# Mutating a nanobody against a clostridial DNA ligase

The target is a DNA ligase from Clostridia, possibly a single domain of it.

Target sequence: MIIQPDRESRNVNELFYEYEARRIAELNEIFGEVELTAAEKRTLIWLAGWEESTVANVISAVRKAMEAEAKRQELPPVRRTEKPPAGRKGSF

Starting nanobody, numbered sequentially along the chain: QLQLVESGGGLVQAGGSMRLSCAASGTTTVIIMGWHRQAPGKQRELVAKISSDGTSYDDSVKGRFTISRDNTKNTVYLQMNSLKVEDTAVYYCAAIVAGRGREPYWGQGTQVTVSS

The two are predicted to dock like this:
């Protein structure tokens, strides 16, 4: 989750702050449930200050990468066997 | 660097109309444009703004003022209809630049005077 920093601590204009908040909300559609480092958050907040199309293109590219990774993990359906009943998993 | 050139101000009768223009020139990309106004003895206040997220207006001008933008010319317009004496102010164009746009660029202002 990206939390927008307080406007006062950054001395930013109110119009820019509202614009940035909307781009941060768009980024949080991808990163809302992601544990991000402080440096990653700063970079994504910086990105939110650019054109709407820039942010949209980054989001689109990330979604495509996520879809491609999900498809790689699905590739060996040929080896699937009857799945066992749901049960307790081993833990370590 | 960004320059804002305002035009269209002047004297108008109450109930009349006026159109303000603001052209942004330079090599920078503008993400937000808008109009502020400052009446004598009052603080500068936002009147209207436009960005890729749409338009927004101060309640005192809703239904009377319309902001629009020609992205091919980086120009913003403020159509002011049904003008009232309380609309009398110096109107300032403002612009915020992508990547560096935390502080707005301001035009020099144009006087709008509405006479009864």
């Amino acid at each position: 989750m990206i939390i927008q920093p307080d406007r006062e601590s950054r001395n930013v204009n109110e119009l820019f702050y509202e614009y940035e908040a909307r781009r941060i909300a768009e980024l949080n559609e991808i990163f809302g449930e992601v544990e991000l480092t402080a440096a990653e958050k700063r970079t994504l907040i910086w990105l939110a200050g650019w054109e709407e199309s820039t942010v949209a293109n980054v989001i689109s590219a990330v979604r495509k990468a996520m879809e491609a990774e999900a498809k790689r993990q699905e590739l060996p359906p040929v080896r699937r066997t009857e799945k066992p009943p749901a049960g307790r998993k081993g833990s370590f | 660097q960004l320059q804002l050139v305002e035009s269209g101000g002047g004297l108008v009768q109450a109930g009349g109309s006026m159109r303000l223009s603001c052209a942004a020139s330079g090599t920078t990309t503008v993400i937000i444009m808008g109009w502020h106004r400052q009446a004598p003895g009052k603080q500068r206040e936002l009147v209207a703004k436009i960005s890729s997220d749409g338009t927004s207006y101060d309640d005192s001008v809703k239904g009377r003022f319309t902001i629009s933008r020609d992205n091919t010319k980086n120009t913003v317009y403020l159509q002011m209809n049904s003008l009232k004496v309380e609309d009398t102010a110096v109107y300032y164009c403002a612009a915020i630049v992508a990547g560096r746009g935390r502080e707005p660029y301001w035009g020099q202002g144009t006087q709008v005077t509405v006479s009864s």

All structures and binding outcomes here come from prediction, and none has been measured.

## Around target Asn13 and Glu52

Step 1. The binder's Pro104, in CDR3, rests against target Asn13. What does Pro104Leu do?

Result: The modelled interaction gets stronger, and the mutation is kept. Leu104 only grazes Asn13, so the contacts do not explain the gain. Replacing the rigid proline may let the loop settle differently.

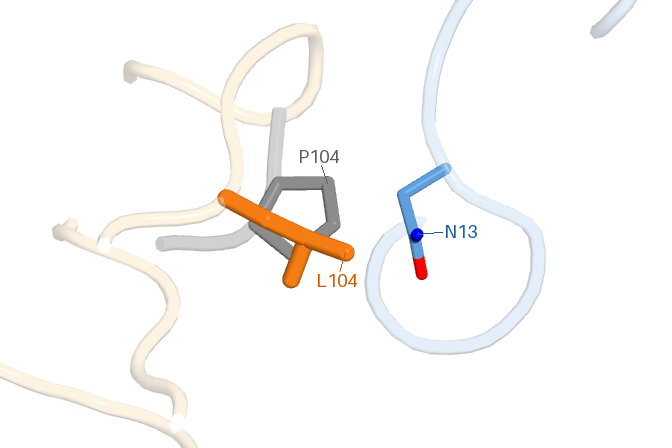
Pro104Leu beside target Asn13, with the old side chain gray, the new one orange and target residues blue. Dashes in these pictures mark polar contacts in a single prediction; some don't hold up in repeat predictions, and the text doesn't count them.

Step 2. Ser52 in CDR2 touches target Glu52. How does Ser52Asn compare with the best design so far?

Result: The modelled interaction is much weaker, so serine stays. Asn52 keeps the contact and adds a hydrogen bond from its backbone, but binder Asp53 now lies near target Glu26. Repulsion between these acids may contribute to the loss.

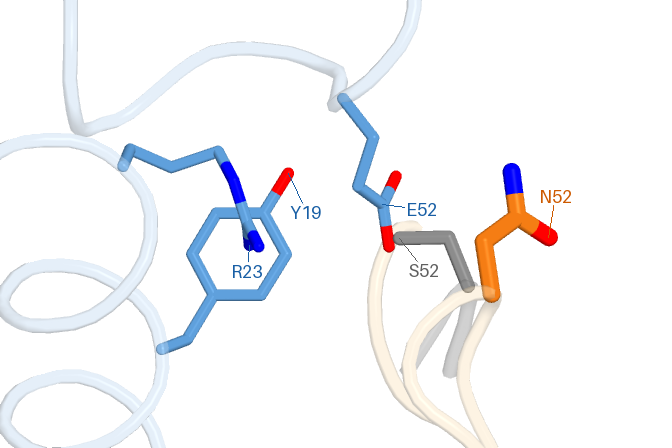
Ser52Asn with target Tyr19, Arg23 and Glu52.

## The target's aromatic surface and its margins

Step 3. Ala98 in CDR3 sits against target Trp50. What follows from Ala98Met?

Result: A far weaker modelled interaction, and the mutation is dropped. No reliable binding arrangement emerges. Methionine often suits aromatic neighbours, but there may be room here for little more than a methyl group.

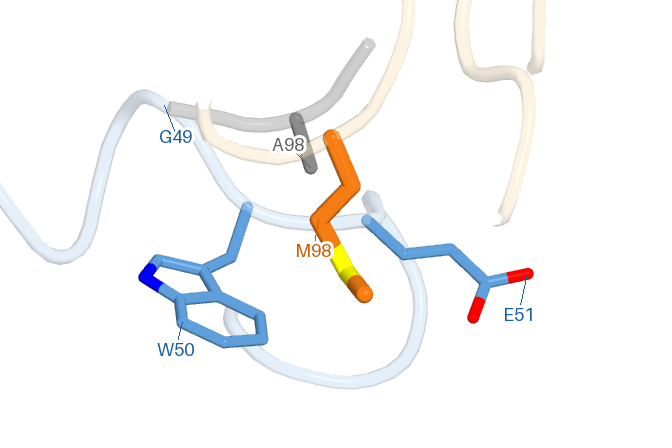
Ala98Met with target Gly49, Trp50 and Glu51.

Step 4. Ala98Gly/Arg102Tyr changes two CDR3 residues, which touch target Trp50 and Val12 respectively. How does the pair fare?

Result: It greatly weakens the modelled interaction and is discarded. The binder cannot be placed with confidence. Glycine removes the methyl that meets Trp50, and tyrosine replaces a flexible, charged chain with a ring; either could be responsible.

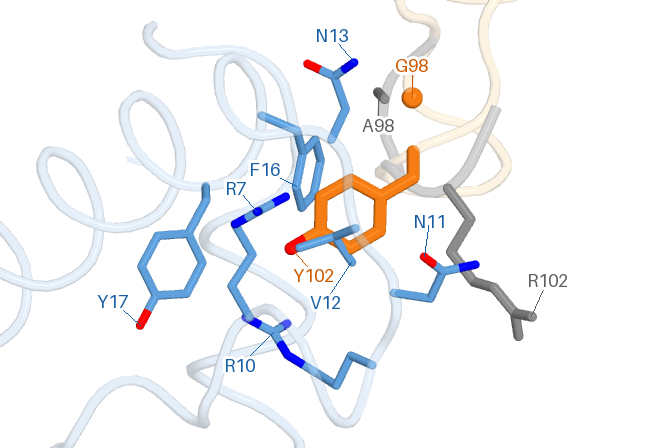
Ala98Gly/Arg102Tyr laid onto the earlier pose, near target Arg10, Val12, Asn13 and Phe16.

Step 5. Ile32 in CDR1 lies against target Leu15 and Tyr19. What happens with Ile32Tyr?

Result: Isoleucine stays, because the modelled interaction gets much weaker. The binder's position becomes uncertain. A large ring with a polar tip probably fits poorly where a compact hydrocarbon meets these two side chains.

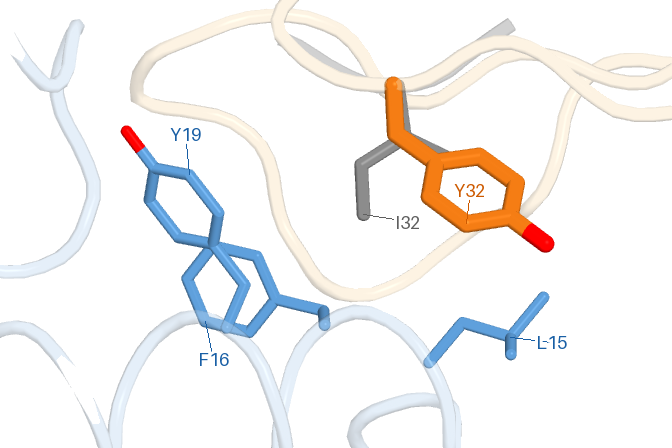
Ile32Tyr with target Leu15, Phe16 and Tyr19.

Step 6. In CDR3, Gly99 and Gly101 form backbone-to-backbone hydrogen bonds with target Gly49 and Asn13 respectively. What does Gly99Asp/Gly101Leu do?

Result: The modelled interaction weakens sharply, and both glycines remain. The binder shifts, leaving Asp99 without a stable partner and Leu101 against target Phe16 and Tyr19. New contacts include a hydrogen bond from binder His36 to target Glu14, but binder Ile31 leaves target Phe16 and Glu51, and binder Leu46 leaves target Leu15. Losing both backbone anchors plausibly unsettles the interface, though neither mutation can be singled out.

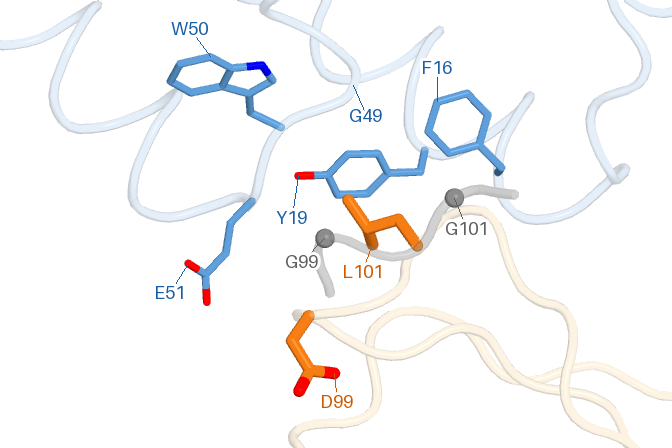
Gly99Asp/Gly101Leu near target Phe16, Tyr19, Gly49 and Trp50, with the old binder laid onto the new pose.

Step 7. Binder Ala98 still touches target Trp50. What is the effect of Ala98Tyr?

Result: This makes the modelled interaction far weaker and is set aside. No trustworthy pose is found. As with methionine, crowding seems the likely cause.

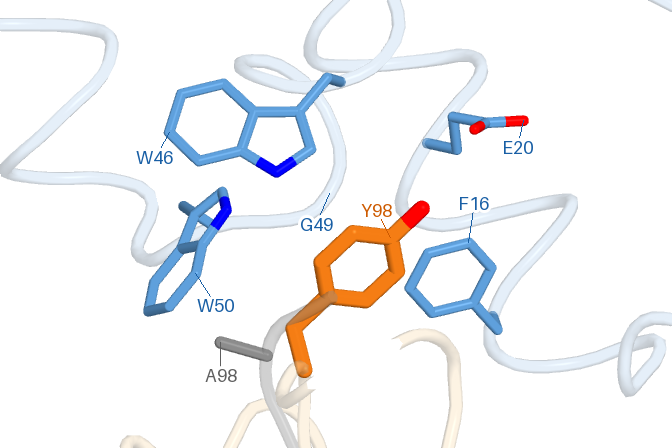
Ala98Tyr laid onto the earlier pose, near target Phe16, Trp46 and Trp50.

Step 8. Binder Ser52 contacts target Glu52, and binder Arg102 contacts target Val12. How does Ser52Tyr/Arg102Lys compare?

Result: The modelled interaction gets weaker, and neither mutation is kept. Both new residues retain the old contacts, while binder Asp53 again approaches target Glu26. The echo of step 2 suggests a cost to enlarging position 52, but lysine's share is unknown.

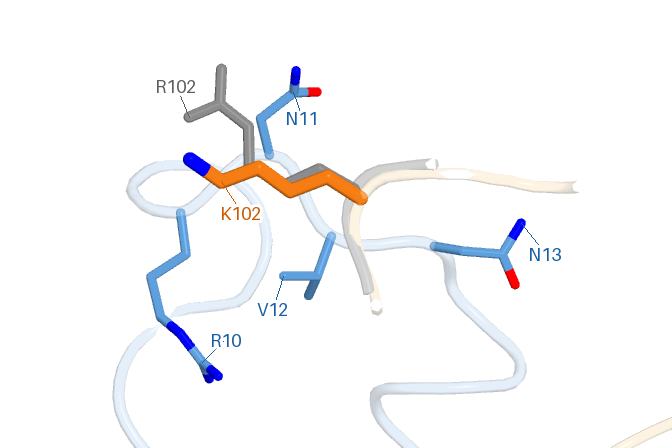
Arg102Lys with target Arg10, Asn11, Val12 and Asn13.

Step 9. Thr29 in CDR1 leans on target Glu51, while binder Gly101 bonds to the backbone of target Asn13. What comes of Thr29Tyr/Gly101Val?

Result: With a much weaker modelled interaction, the pair is rejected. There is no dependable pose to inspect. Both mutations add bulk at contact sites, and this step cannot separate their effects.

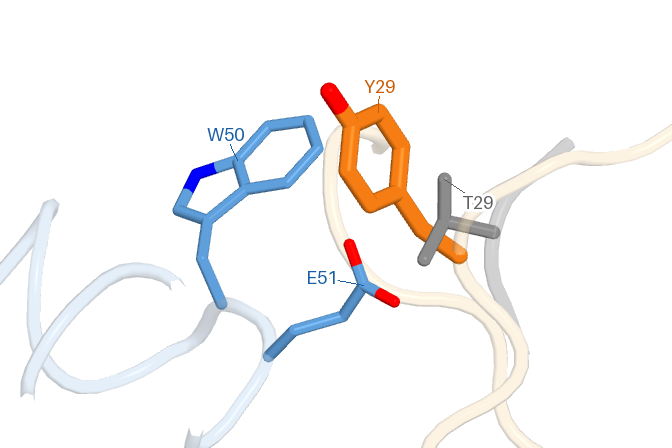
Thr29Tyr laid onto the earlier pose, beside target Trp50 and Glu51.

## The patch around target Leu15

Step 10. Thr28 in CDR1 has no consistent target contact, and Ile96 in CDR3 touches target Asn13 and Phe16. What does Thr28Ser/Ile96Val do?

Result: The modelled interaction strengthens, and both mutations join Leu104 in the best design so far. Ser28 still lacks a regular partner, while Val96 meets target Leu15 and Phe16. The backbones of binder Gly101 and Glu103 gain hydrogen bonds to Asn13. The shorter valine may give Asn13 room to engage the loop, although Ser28 could also contribute.

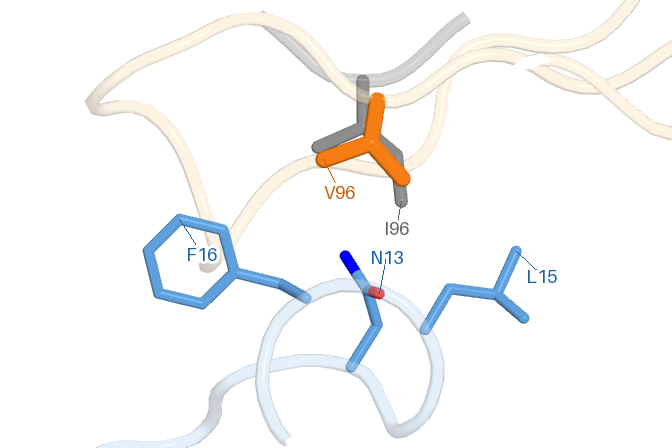
Ile96Val with target Asn13, Leu15 and Phe16.

Step 11. Binder Ile32 meets target Leu15 and Tyr19. What happens when Ile32Val shortens it?

Result: The modelled interaction is about the same, and isoleucine is retained. Valine reaches both partners, suggesting that the extra carbon matters little.

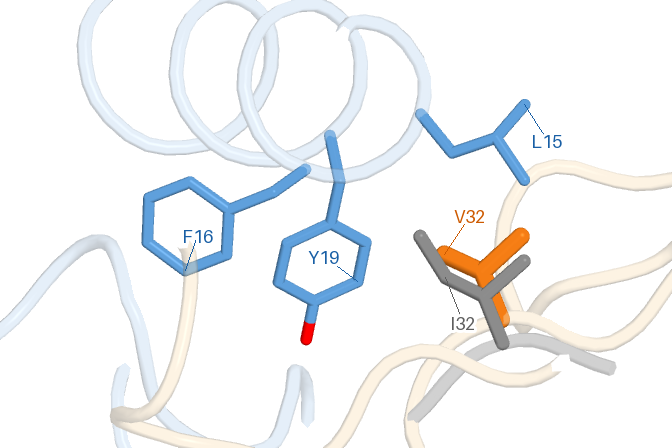
Ile32Val with target Leu15, Phe16 and Tyr19.

## Along the CDR3 loop

Step 12. Binder Gly99 bonds to the backbone of target Gly49. How does Gly99Phe fare?

Result: The modelled interaction becomes far weaker, so the mutation is dropped. Phe99 preserves the bond and adds contact with target Trp46, but binder Asp53 loses a salt bridge to target Arg22. Accommodating the ring may disturb the interface elsewhere.

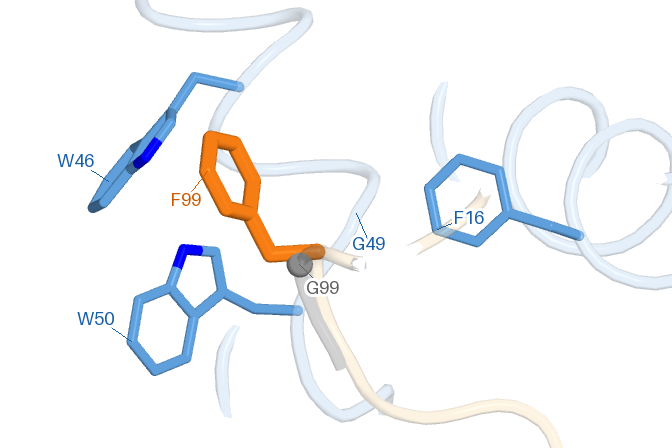
Gly99Phe with target Phe16, Trp46, Gly49 and Trp50.

Step 13. Binder Gly101 holds target Asn13 through backbone hydrogen bonds. What does Gly101Val do alone?

Result: It leaves the modelled interaction much weaker, and glycine stays. No convincing pose emerges. Branched valine may crowd Asn13 or resist the backbone shape needed here. This mutation could be enough to explain step 9, leaving the effect of Thr29Tyr unknown.

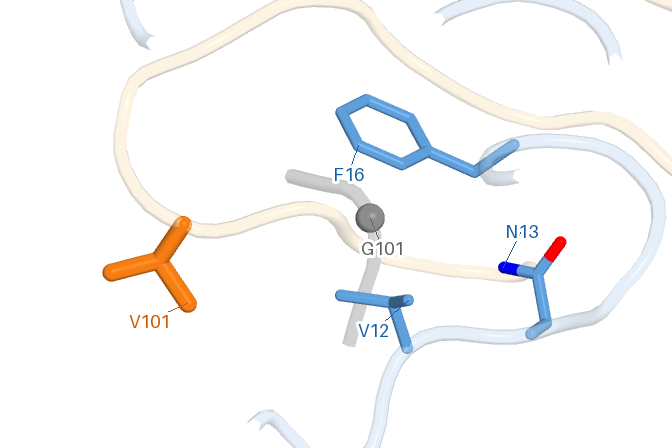
Gly101Val laid onto the earlier pose, near target Val12, Asn13 and Phe16.

Step 14. Binder Gly101 bonds to target Asn13, while binder Leu104 brushes target Asn13 and Leu15. What follows from Gly101Pro/Leu104Asp?

Result: A weaker modelled interaction, so neither is carried forward. Pro101 keeps the bond between backbones and touches target Phe16, and Asp104 hydrogen-bonds to Asn13. However, position 101 loses its other bond to Asn13, and binder Glu103 loses its own. Proline's lack of a backbone NH may matter, as may the new charge near Leu15.

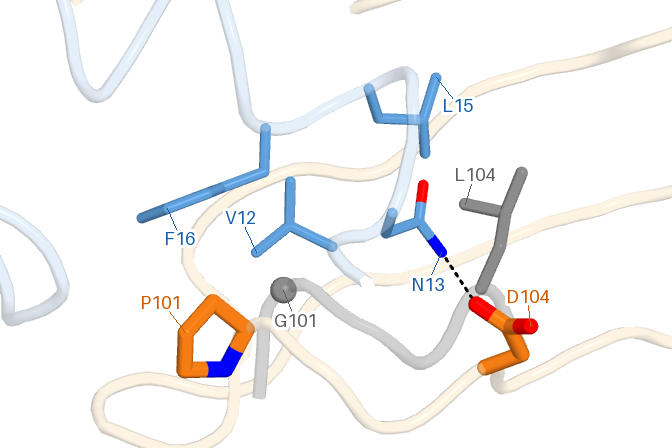
Gly101Pro/Leu104Asp with target Val12, Asn13, Leu15 and Phe16.

Step 15. Binder Gly99 meets target Gly49 through a backbone hydrogen bond. What is the effect of Gly99Asn?

Result: The modelled interaction gets stronger, and Asn99 enters the best design so far. It keeps that bond, adds one to the backbone of target Trp46, and nestles against target Gly49 and Trp50. A small neutral amide can satisfy exposed backbone groups as phenylalanine cannot. That apparently outweighs binder Lys49 coming near the likewise positive target Arg22.

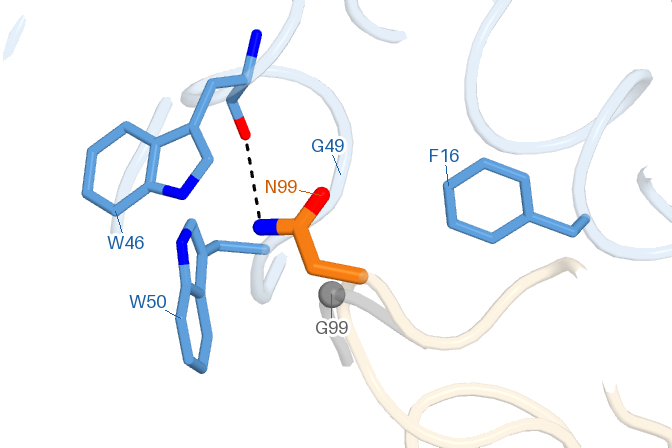
Gly99Asn with target Phe16, Trp46, Gly49 and Trp50.

Step 16. Binder Arg102 now hydrogen-bonds to the backbone of target Arg10. What happens with Arg102Tyr alone?

Result: Arginine stays, as the modelled interaction weakens greatly. The binder's placement is unresolved. Tyrosine probably cannot reproduce arginine's flexible reach to the backbone. This could also account for step 4, so Ala98Gly remains unjudged.

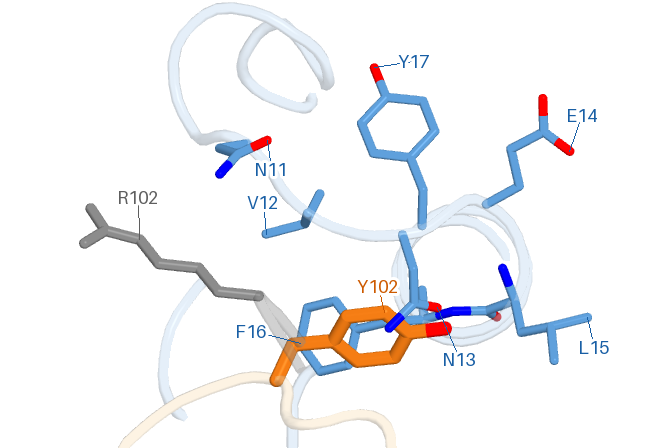
Arg102Tyr laid onto the earlier pose, near target Val12, Asn13, Phe16 and Tyr17.

## CDR1 and CDR3 side chains

Step 17. Binder Thr29 touches target Glu51, and binder Arg102 bonds to target Arg10. How does Thr29His/Arg102Val fare?

Result: The modelled interaction is far weaker, and both mutations are discarded. No pose is reliable. Valine's side chain cannot form arginine's hydrogen bond, a plausible cause, though histidine may contribute.

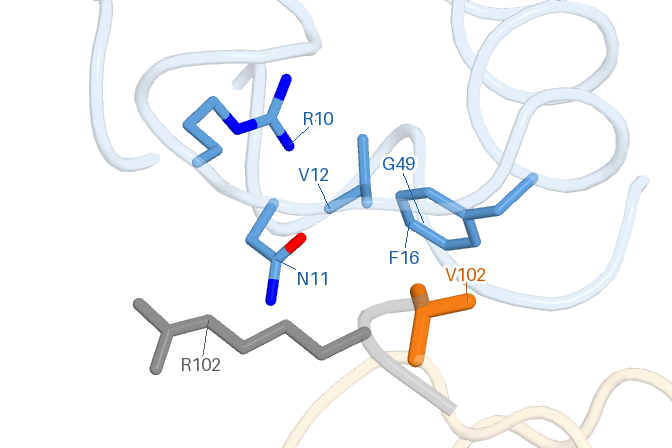
Arg102Val laid onto the earlier pose, near target Arg10, Asn11 and Val12.

Step 18. Binder Ile32 still rests on target Leu15 and Tyr19. What does Ile32Val do with Asn99 present?

Result: The modelled interaction is essentially unchanged, and isoleucine remains. Valine keeps both contacts, and binder Leu104 settles against target Asn13. Either branched side chain seems to suit this patch.

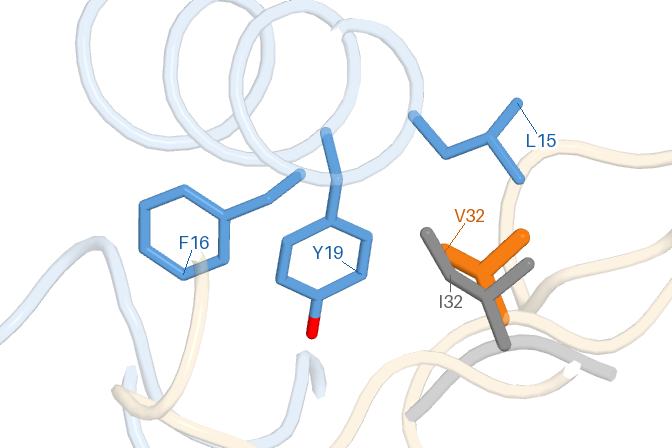
Ile32Val beside target Leu15, Phe16 and Tyr19.

## The whole interface

The best design overall carries Thr28Ser/Ile96Val/Gly99Asn/Pro104Leu. Its modelled interaction is far stronger than the starting nanobody's, and its interface is predicted with confidence.

Final sequence: QLQLVESGGGLVQAGGSMRLSCAASGTSTVIIMGWHRQAPGKQRELVAKISSDGTSYDDSVKGRFTISRDNTKNTVYLQMNSLKVEDTAVYYCAAVVANRGRELYWGQGTQVTVSS

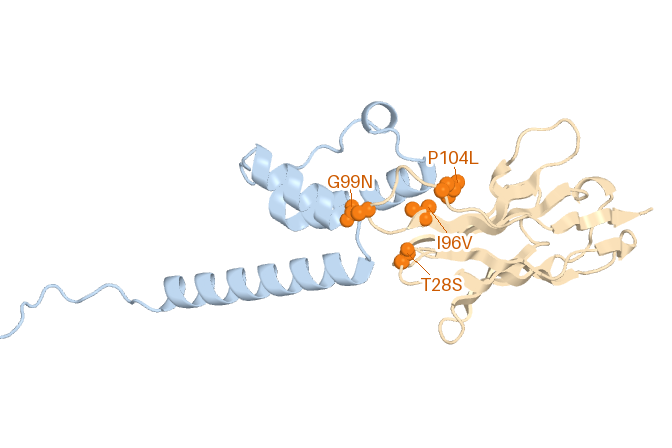
The final complex, with the target pale blue, the binder pale orange and the mutated side chains as orange spheres.

The predictions favor compact hydrophobic side chains over the target's Leu15, Phe16 and Tyr19, supplied by binder Ile31, Val96 and isoleucine or valine at 32. Binder Thr29 and Ser52 meet target Glu51 and Glu52. Salt bridges link binder Lys49 to target Glu18 and binder Asp53 to target Arg22 and Arg23, although no step mutates positions 31, 49 or 53.

In CDR3, they favor alanine at 98 against target Trp50, asparagine at 99 and arginine at 102 to bond with the target's backbone, and leucine over proline at 104. Glycine is preferred at 101, where its backbone and that of binder Glu103 hold target Asn13. They disfavor larger residues at 52, 98 and 101 and the aromatic rings tried at 32, 99 and 102. An added contact is not enough on its own: the predictions favor additions that leave the existing hydrogen bonds and salt bridges intact.